# Side-chain substitutions in a minibinder against an archaeal DUF488 protein

The target was a DUF488 domain-containing protein from a Candidatus Bathyarchaeota archaeon: MVKVYTIGYAEREISDFINILKKHNVTVLVDIRRFPKSKYPAFEKENLKSILKKNGLKYVFLGESLGGFVKGGYEKYMKTQKFRDGFKVLLDLIEKETVMLMCREKKAKYCHRRFIANLLEKLGVKVIHL

The starting design was a 71-residue minibinder: GVMDEIKKAAKEGDYMRVWELALFELKERKKAGISRKEAAEILERVKKFLSPEYVRETGDEYADEILRALQ

The two are predicted to dock like this:
Amino acid sequence: MVKVYTIGYAEREISDFINILKKHNVTVLVDIRRFPKSKYPAFEKENLKSILKKNGLKYVFLGESLGGFVKGGYEKYMKTQKFRDGFKVLLDLIEKETVMLMCREKKAKYCHRRFIANLLEKLGVKVIHL
Amino acid sequence: GVMDEIKKAAKEGDYMRVWELALFELKERKKAGISRKEAAEILERVKKFLSPEYVRETGDEYADEILRALQ
């Protein structure tokens, strides 16, 4: 069964975050944040990428194509070629890797990742929100 | 107007949409010369439409990101 995990980093220490990834045998973190910055230094894009590499995990940034904060709302944006190109990259990763999608919010319902998750489920991918 | 859209999004629990609407409204107001202080004040008012749980999780990070995006 093809599956993907999703997670938000809010209220999580970086060490606990990494342990969750390892517990679920995640091999690649896919960062879908439009703004891959954080007041918590470990979750800033370049720092996070480095930390993951040191722990044997891959990092892929898809925030430019799959990120929120789009004019007209996310559902309209999902019809654009830019979204479709990024989503294709995501699908290729899910076929080859154990993928975790990441944004900030603890709960998927508060985050644009809910729309990505719904689309994945329509395509037969099992989505597990952590 | 945009305030009606913000209230609707908040009522539906679509809190990222609340910040998204605020970002694009403030981009328009920046063309009319809104100051950083005025933009920050608007974002504080927008934050009041969000649940305490969501505010606890996200803090000021989206407001800060929006202010940086207006520069």
């Amino acid at each position: 069964m093809v599956k993907v995990y999703t997670i938000g980093y809010a209220e999580r220490e970086i060490s606990d975050f990494i342990n969750i990834l390892k517990k679920h045998n995640v091999t690649v973190l896919v960062d879908i944040r439009r703004f891959p910055k954080s007041k918590y230094p470990a979750f800033e894009k370049e720092n996070l990428k480095s930390i993951l590499k040191k722990n044997g995990l891959k990092y892929v940034f898809l925030g430019e194509s799959l990120g929120g904060f789009v004019k007209g709302g996310y559902e309209k944006y999902m019809k654009t070629q830019k979204f479709r190109d990024g989503f294709k990259v995501l699908l290729d990763l899910i076929e080859k890797e154990t993928v975790m999608l990441m944004c900030r919010e603890k709960k998927a319902k508060y985050c644009h990742r809910r729309f990505i998750a719904n689309l994945l489920e329509k395509l037969g991918v099992k989505v597990i929100h952590l | 107007g945009v305030m009606d859209e913000i209230k609707k999004a908040a009522k539906e629990g679509d809190y990222m949409r609340v910040w998204e609407l605020a970002l694009f409204e403030l981009k328009e107001r920046k063309k009319a010369g809104i100051s950083r202080k005025e933009a920050a004040e608007i974002l504080e008012r927008v934050k009041k439409f969000l649940s305490p749980e969501y505010v606890r999780e996200t803090g000021d990070e989206y407001a800060d990101e929006i202010l940086r995006a207006l520069q």

The site consisted mostly of target loops. One presented Phe69, Val70 and Lys71, another the charged run Arg104, Glu105 and Lys106, and others Tyr9 to Glu11 and Phe35 to Tyr40. Tyr110 and Arg114 lay in a helical part of the target. The binder faced this surface mainly with its second and fourth helices.

All structures and changes in binding described here were computed, not measured. Each variant was made from the baseline, the best design so far, and compared with it.

1. Glu65Asn replaced a residue on the binder's fourth helix that rested against target Phe35. The variant ranked about the same, and the baseline was kept. Asn65 only grazed target Lys37 and Arg104, suggesting that the glutamate had contributed little in this setting.

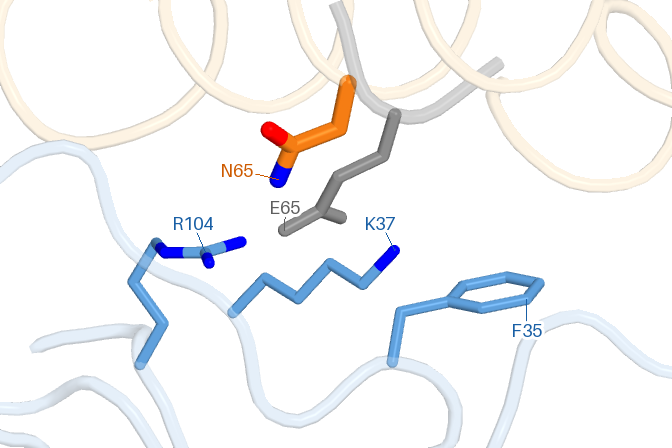
Glu65Asn near target Phe35, Lys37 and Arg104, with the old side chain gray, the new one orange and target residues blue. Throughout, dashed lines are the polar contacts of just the one model drawn; some don't hold up in repeat predictions, and the text doesn't count them.

2. Tyr62Trp enlarged a fourth-helix ring that touched target Phe69, Arg104 and Glu105 and hydrogen-bonded to Glu105. The calculation disfavored it. Tryptophan kept those contacts, but the hydrogen bond from binder Tyr54 to target Glu105 was among several lost elsewhere. A larger ring may preserve its own interactions while displacing its neighbors'.

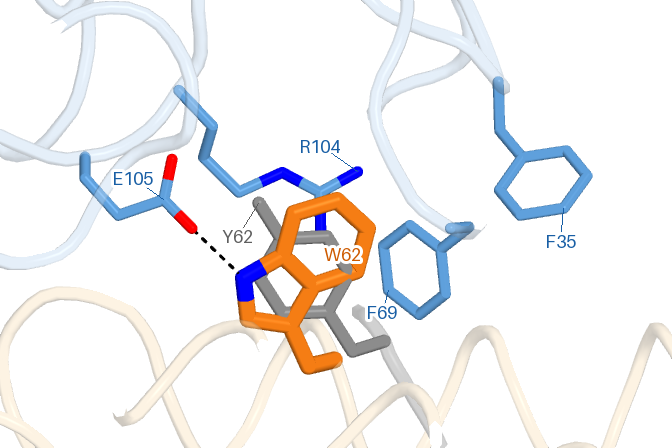
Tyr62Trp with target Phe35, Phe69, Arg104 and Glu105.

3. Phe24Pro changed the second-helix residue that lay across target Phe69, Val70 and Lys71. This was a far poorer predicted binder, with no reliable placement on the target. Proline removes both the aromatic surface and a backbone hydrogen-bond donor, so packing and helix may both have suffered.

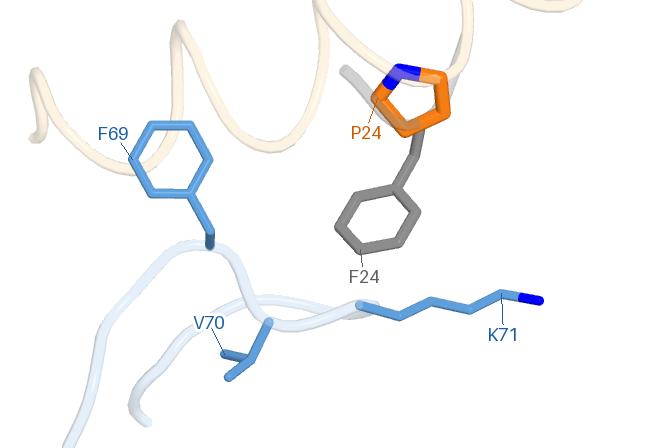
Phe24Pro beside target Phe69, Val70 and Lys71.

4. Glu57Asn and Glu65Lys altered fourth-helix residues that touched target Lys106 and Phe35, respectively. Together they ranked far worse, and the binding geometry was uncertain. Removing two acids and adding a base plausibly suited this lysine- and arginine-bearing surface poorly, although neither substitution was tested alone.

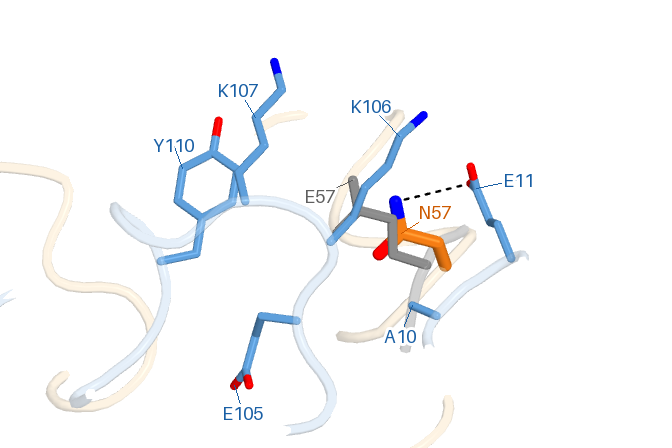
Glu57Asn among target residues including Glu11, Glu105 and Lys106.

5. Phe24Ile and Tyr54Leu exchanged two binder rings for branched aliphatic side chains. Phe24 had covered the target's Phe69 loop, while Tyr54, on the fourth helix, met target Tyr110 and hydrogen-bonded to Glu105. The pair was strongly disfavored and yielded no dependable complex. Hydrophobicity alone may not replace a ring's shape or a hydroxyl, but the two effects could not be separated.

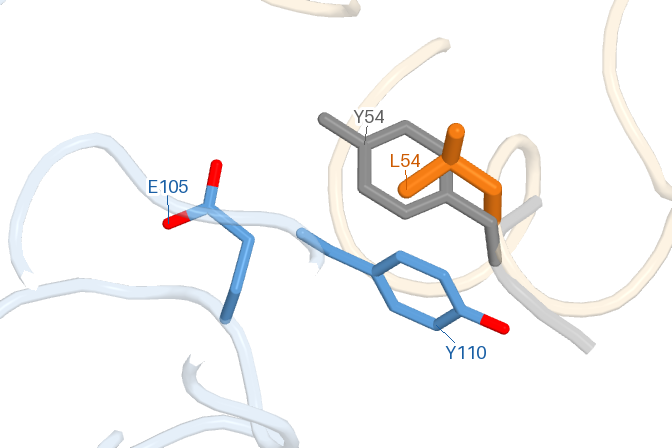
Tyr54Leu with target Glu105 and Tyr110.

6. Glu57Tyr put a ring where the binder's glutamate had leaned on target Lys106. It ranked worse. Tyr57 lay against target Glu11 instead, and binder Glu20 lost its contacts with target Val70. Binder Met16 gained a backbone hydrogen bond to target Tyr110, apparently too little to compensate.

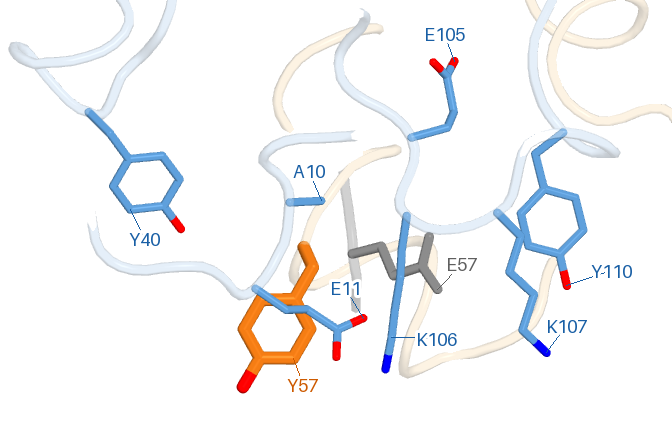
Glu57Tyr among target residues including Glu11, Tyr40 and Lys106.

7. Glu61Arg and Tyr62Phe changed neighbors on the fourth helix. Glu61 had formed a salt bridge with target Arg104 and hydrogen bonds with target Tyr9 and Ser38, while Tyr62 bonded to target Glu105. The result was a much poorer predicted binder whose position could not be trusted. Charge reversal, loss of the hydroxyl, or both could have been responsible.

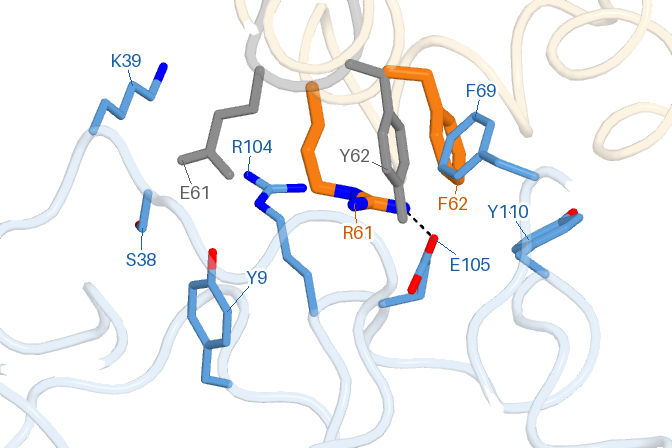
Glu61Arg and Tyr62Phe with target residues including Tyr9, Ser38, Arg104 and Glu105.

8. Glu20Met replaced a second-helix acid that touched target Phe69 and Val70 and hydrogen-bonded to their backbone. The calculation strongly disfavored it and found no convincing bound arrangement. Methionine has similar reach but accepts hydrogen bonds poorly, so it probably left the loop's backbone without a polar partner.

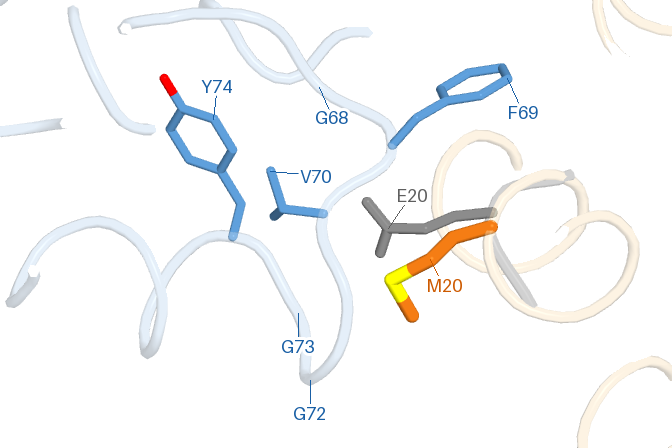
Glu20Met beside target residues including Gly68, Phe69 and Val70.

9. Tyr54His shrank the binder ring that met target Glu105 and Tyr110. This variant ranked worse. His54 made no consistent contact with the target, and binder Glu20 let go of target Val70. Histidine was probably too short to span the gap that tyrosine had bridged.

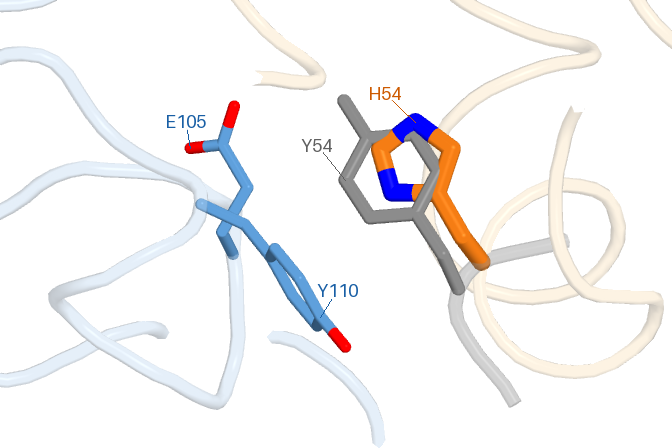
Tyr54His with target Glu105 and Tyr110.

10. Glu61Lys reversed the charge of the binder residue held by target Tyr9, Ser38, Lys39 and Arg104. It ranked far worse, leaving no credible model of the contacts. Because this substitution stood alone, it pointed to position 61 itself, where hydroxyl donors and positive charges likely call for a carboxylate.

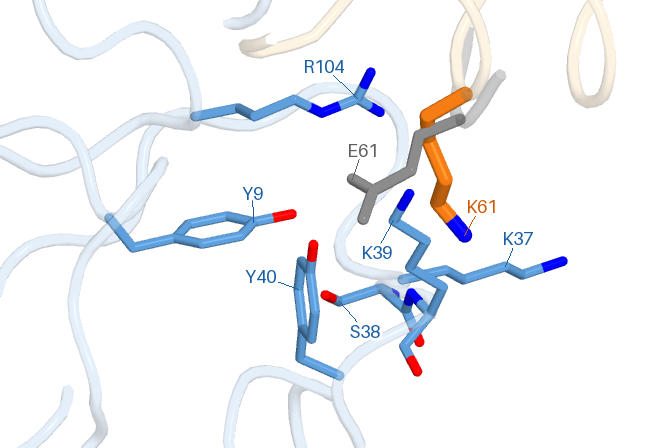
Glu61Lys among target residues including Tyr9, Ser38, Lys39 and Arg104.

11. Thr58Val and Glu65Asp changed fourth-helix residues that touched target Arg104 and Phe35, respectively. The variant was a better predicted binder, and both substitutions entered the baseline. Val58 contacted target Arg104 and Glu105, while Asp65 kept Phe35 and added a salt bridge to Arg104. Binder Ile66 and Arg68 also reached target Phe69 and Lys37, respectively. Closer packing and the new ion pair may both have helped, but neither substitution could be credited alone.

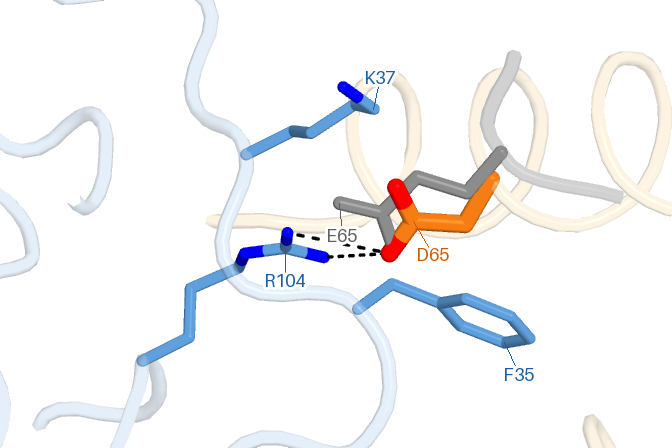
Glu65Asp with target Phe35, Lys37 and Arg104.

12. Asp65Glu lengthened the binder acid that met target Phe35 and Arg104, and Arg68Glu reversed the charge of a fourth-helix residue resting on target Lys37. The calculation heavily disfavored the pair. Glu65 kept the salt bridge, but it and binder Ala69 lost target Phe35, and Glu68 scarcely reached Lys37. Complementary charge was apparently no substitute for packing.

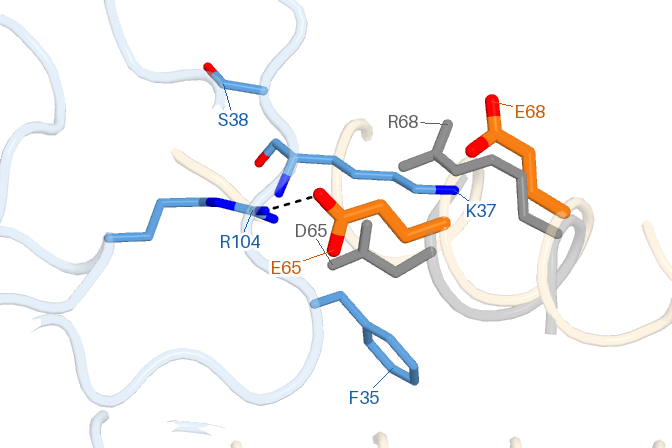
Asp65Glu and Arg68Glu with target Phe35, Lys37, Ser38 and Arg104.

13. Phe24Glu put an acid in place of the ring on the target's Phe69 loop, and Asp65Tyr put a ring in place of the acid paired with target Arg104. This was a far poorer predicted binder. Glu24 only brushed target Lys71 and Gly72, while Tyr65 touched target Phe35 and Phe69 without the salt bridge. Either lost interaction might have outweighed the added aromatic contact.

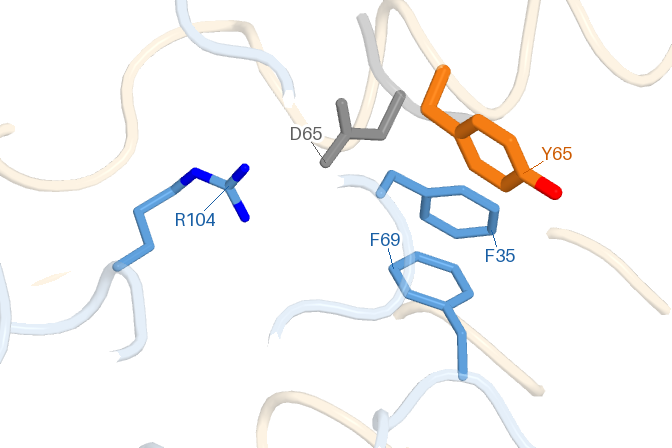
Asp65Tyr with target Phe35, Phe69 and Arg104.

14. Glu57Arg replaced a binder acid that, in this baseline, touched target Ala10, sat near the like-charged Glu11 and hydrogen-bonded to the backbone of Lys106. It ranked far worse. Arg57 formed a salt bridge with target Glu11 but gave up Ala10 and Lys106, and binder Tyr54 came off target Tyr110. Those contacts seemingly mattered more than relieving the repulsion.

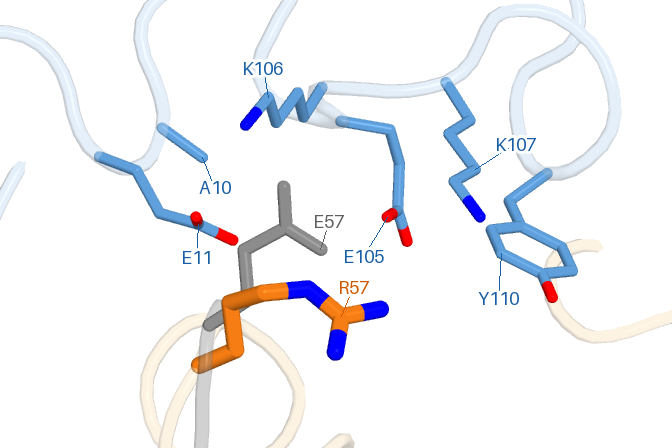
Glu57Arg among target residues including Ala10, Glu11 and Lys106.

15. Leu23Trp enlarged a second-helix residue lying against target Phe69. The variant was strongly disfavored. Trp23 still touched Phe69, but binder Tyr54 lost its hydrogen bond to target Glu105, and binder Arg68 left target Lys37. The extra bulk may have shifted how the whole binder sat.

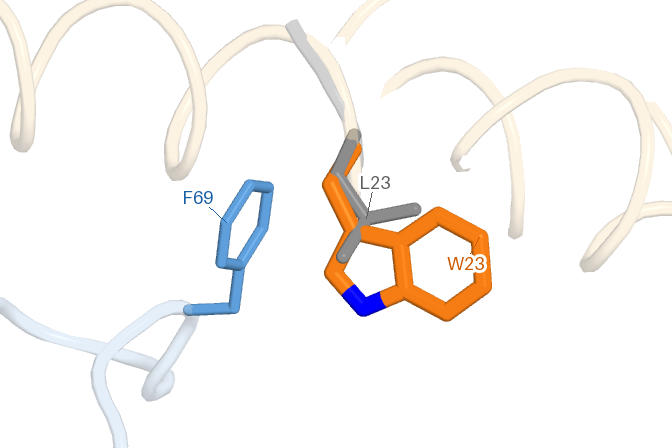
Leu23Trp beside target Phe69.

16. Ala63Thr altered a fourth-helix position with no persistent target contact. It ranked better and was carried into the baseline. Thr63 had no persistent contact either, and the only new feature was binder Arg68 approaching the like-charged target Arg104. The contacts did not explain the gain.

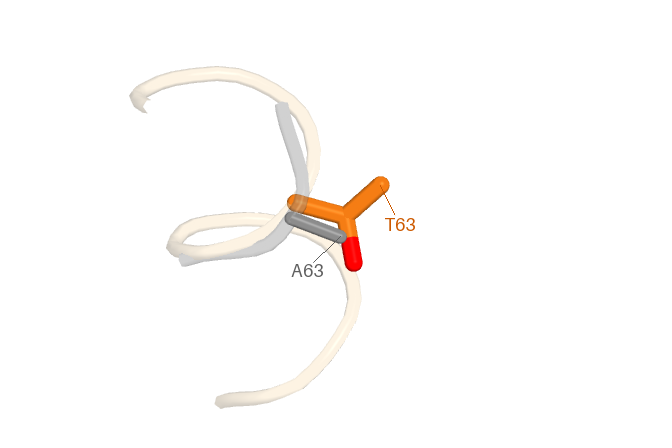
Ala63Thr, with no target residue near enough to be drawn.

17. Asp14Asn neutralized a binder loop residue paired with target Arg114, and Asp65Gly removed the side chain that met target Phe35 and Arg104. The combination ranked far worse. Both salt bridges vanished: Asn14 only skimmed target Arg114 and Phe115, and Gly65 made no lasting contact. Either loss could have mattered, and glycine may also have loosened the helix.

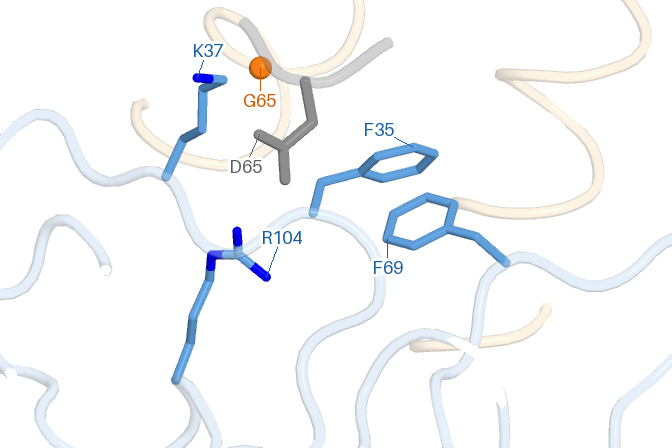
Asp65Gly with target Phe35, Lys37, Phe69 and Arg104.

The best design overall was variant 16, which carried Thr58Val, Ala63Thr and Glu65Asp. It ranked far better than the starting design, and its interface was predicted with confidence.

Its sequence was: GVMDEIKKAAKEGDYMRVWELALFELKERKKAGISRKEAAEILERVKKFLSPEYVREVGDEYTDDILRALQ

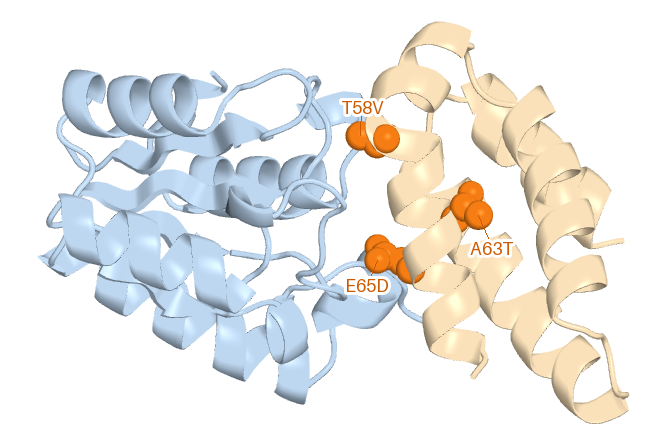
The final complex, with the target pale blue, the binder pale orange and side chains that differ from the start as orange spheres.

The predictions favored a binder that surrounded target Phe69 with nonpolar side chains, supplied by Met16, Trp19, Leu23, Phe24 and Ile66, and offered the same loop's backbone a hydrogen-bond acceptor, Glu20. Methionine at binder position 20, tryptophan at 23 and proline at 24 were each strongly disfavored.

On the fourth helix, the predictions favored tyrosines at 54 and 62, both bonded to target Glu105, over a smaller ring at 54 or a larger one at 62. They also favored acids around target Arg104: Glu61, which reached target Tyr9 and Ser38 as well, and Asp65, whose gain came jointly with the compact, nonpolar Val58. Glutamate at binder position 57 outranked tyrosine and arginine despite the nearby target Glu11, and threonine outranked alanine at 63 for no evident reason. Binder Asp14 against target Arg114 and binder Arg68 against target Lys37 belonged to the favored interface, though neither was tested alone.

Every variant that placed a positive charge at binder position 57, 61 or 65 was strongly disfavored. More broadly, the predictions argued against keeping or gaining a local contact at the cost of packing and hydrogen bonds elsewhere in the site.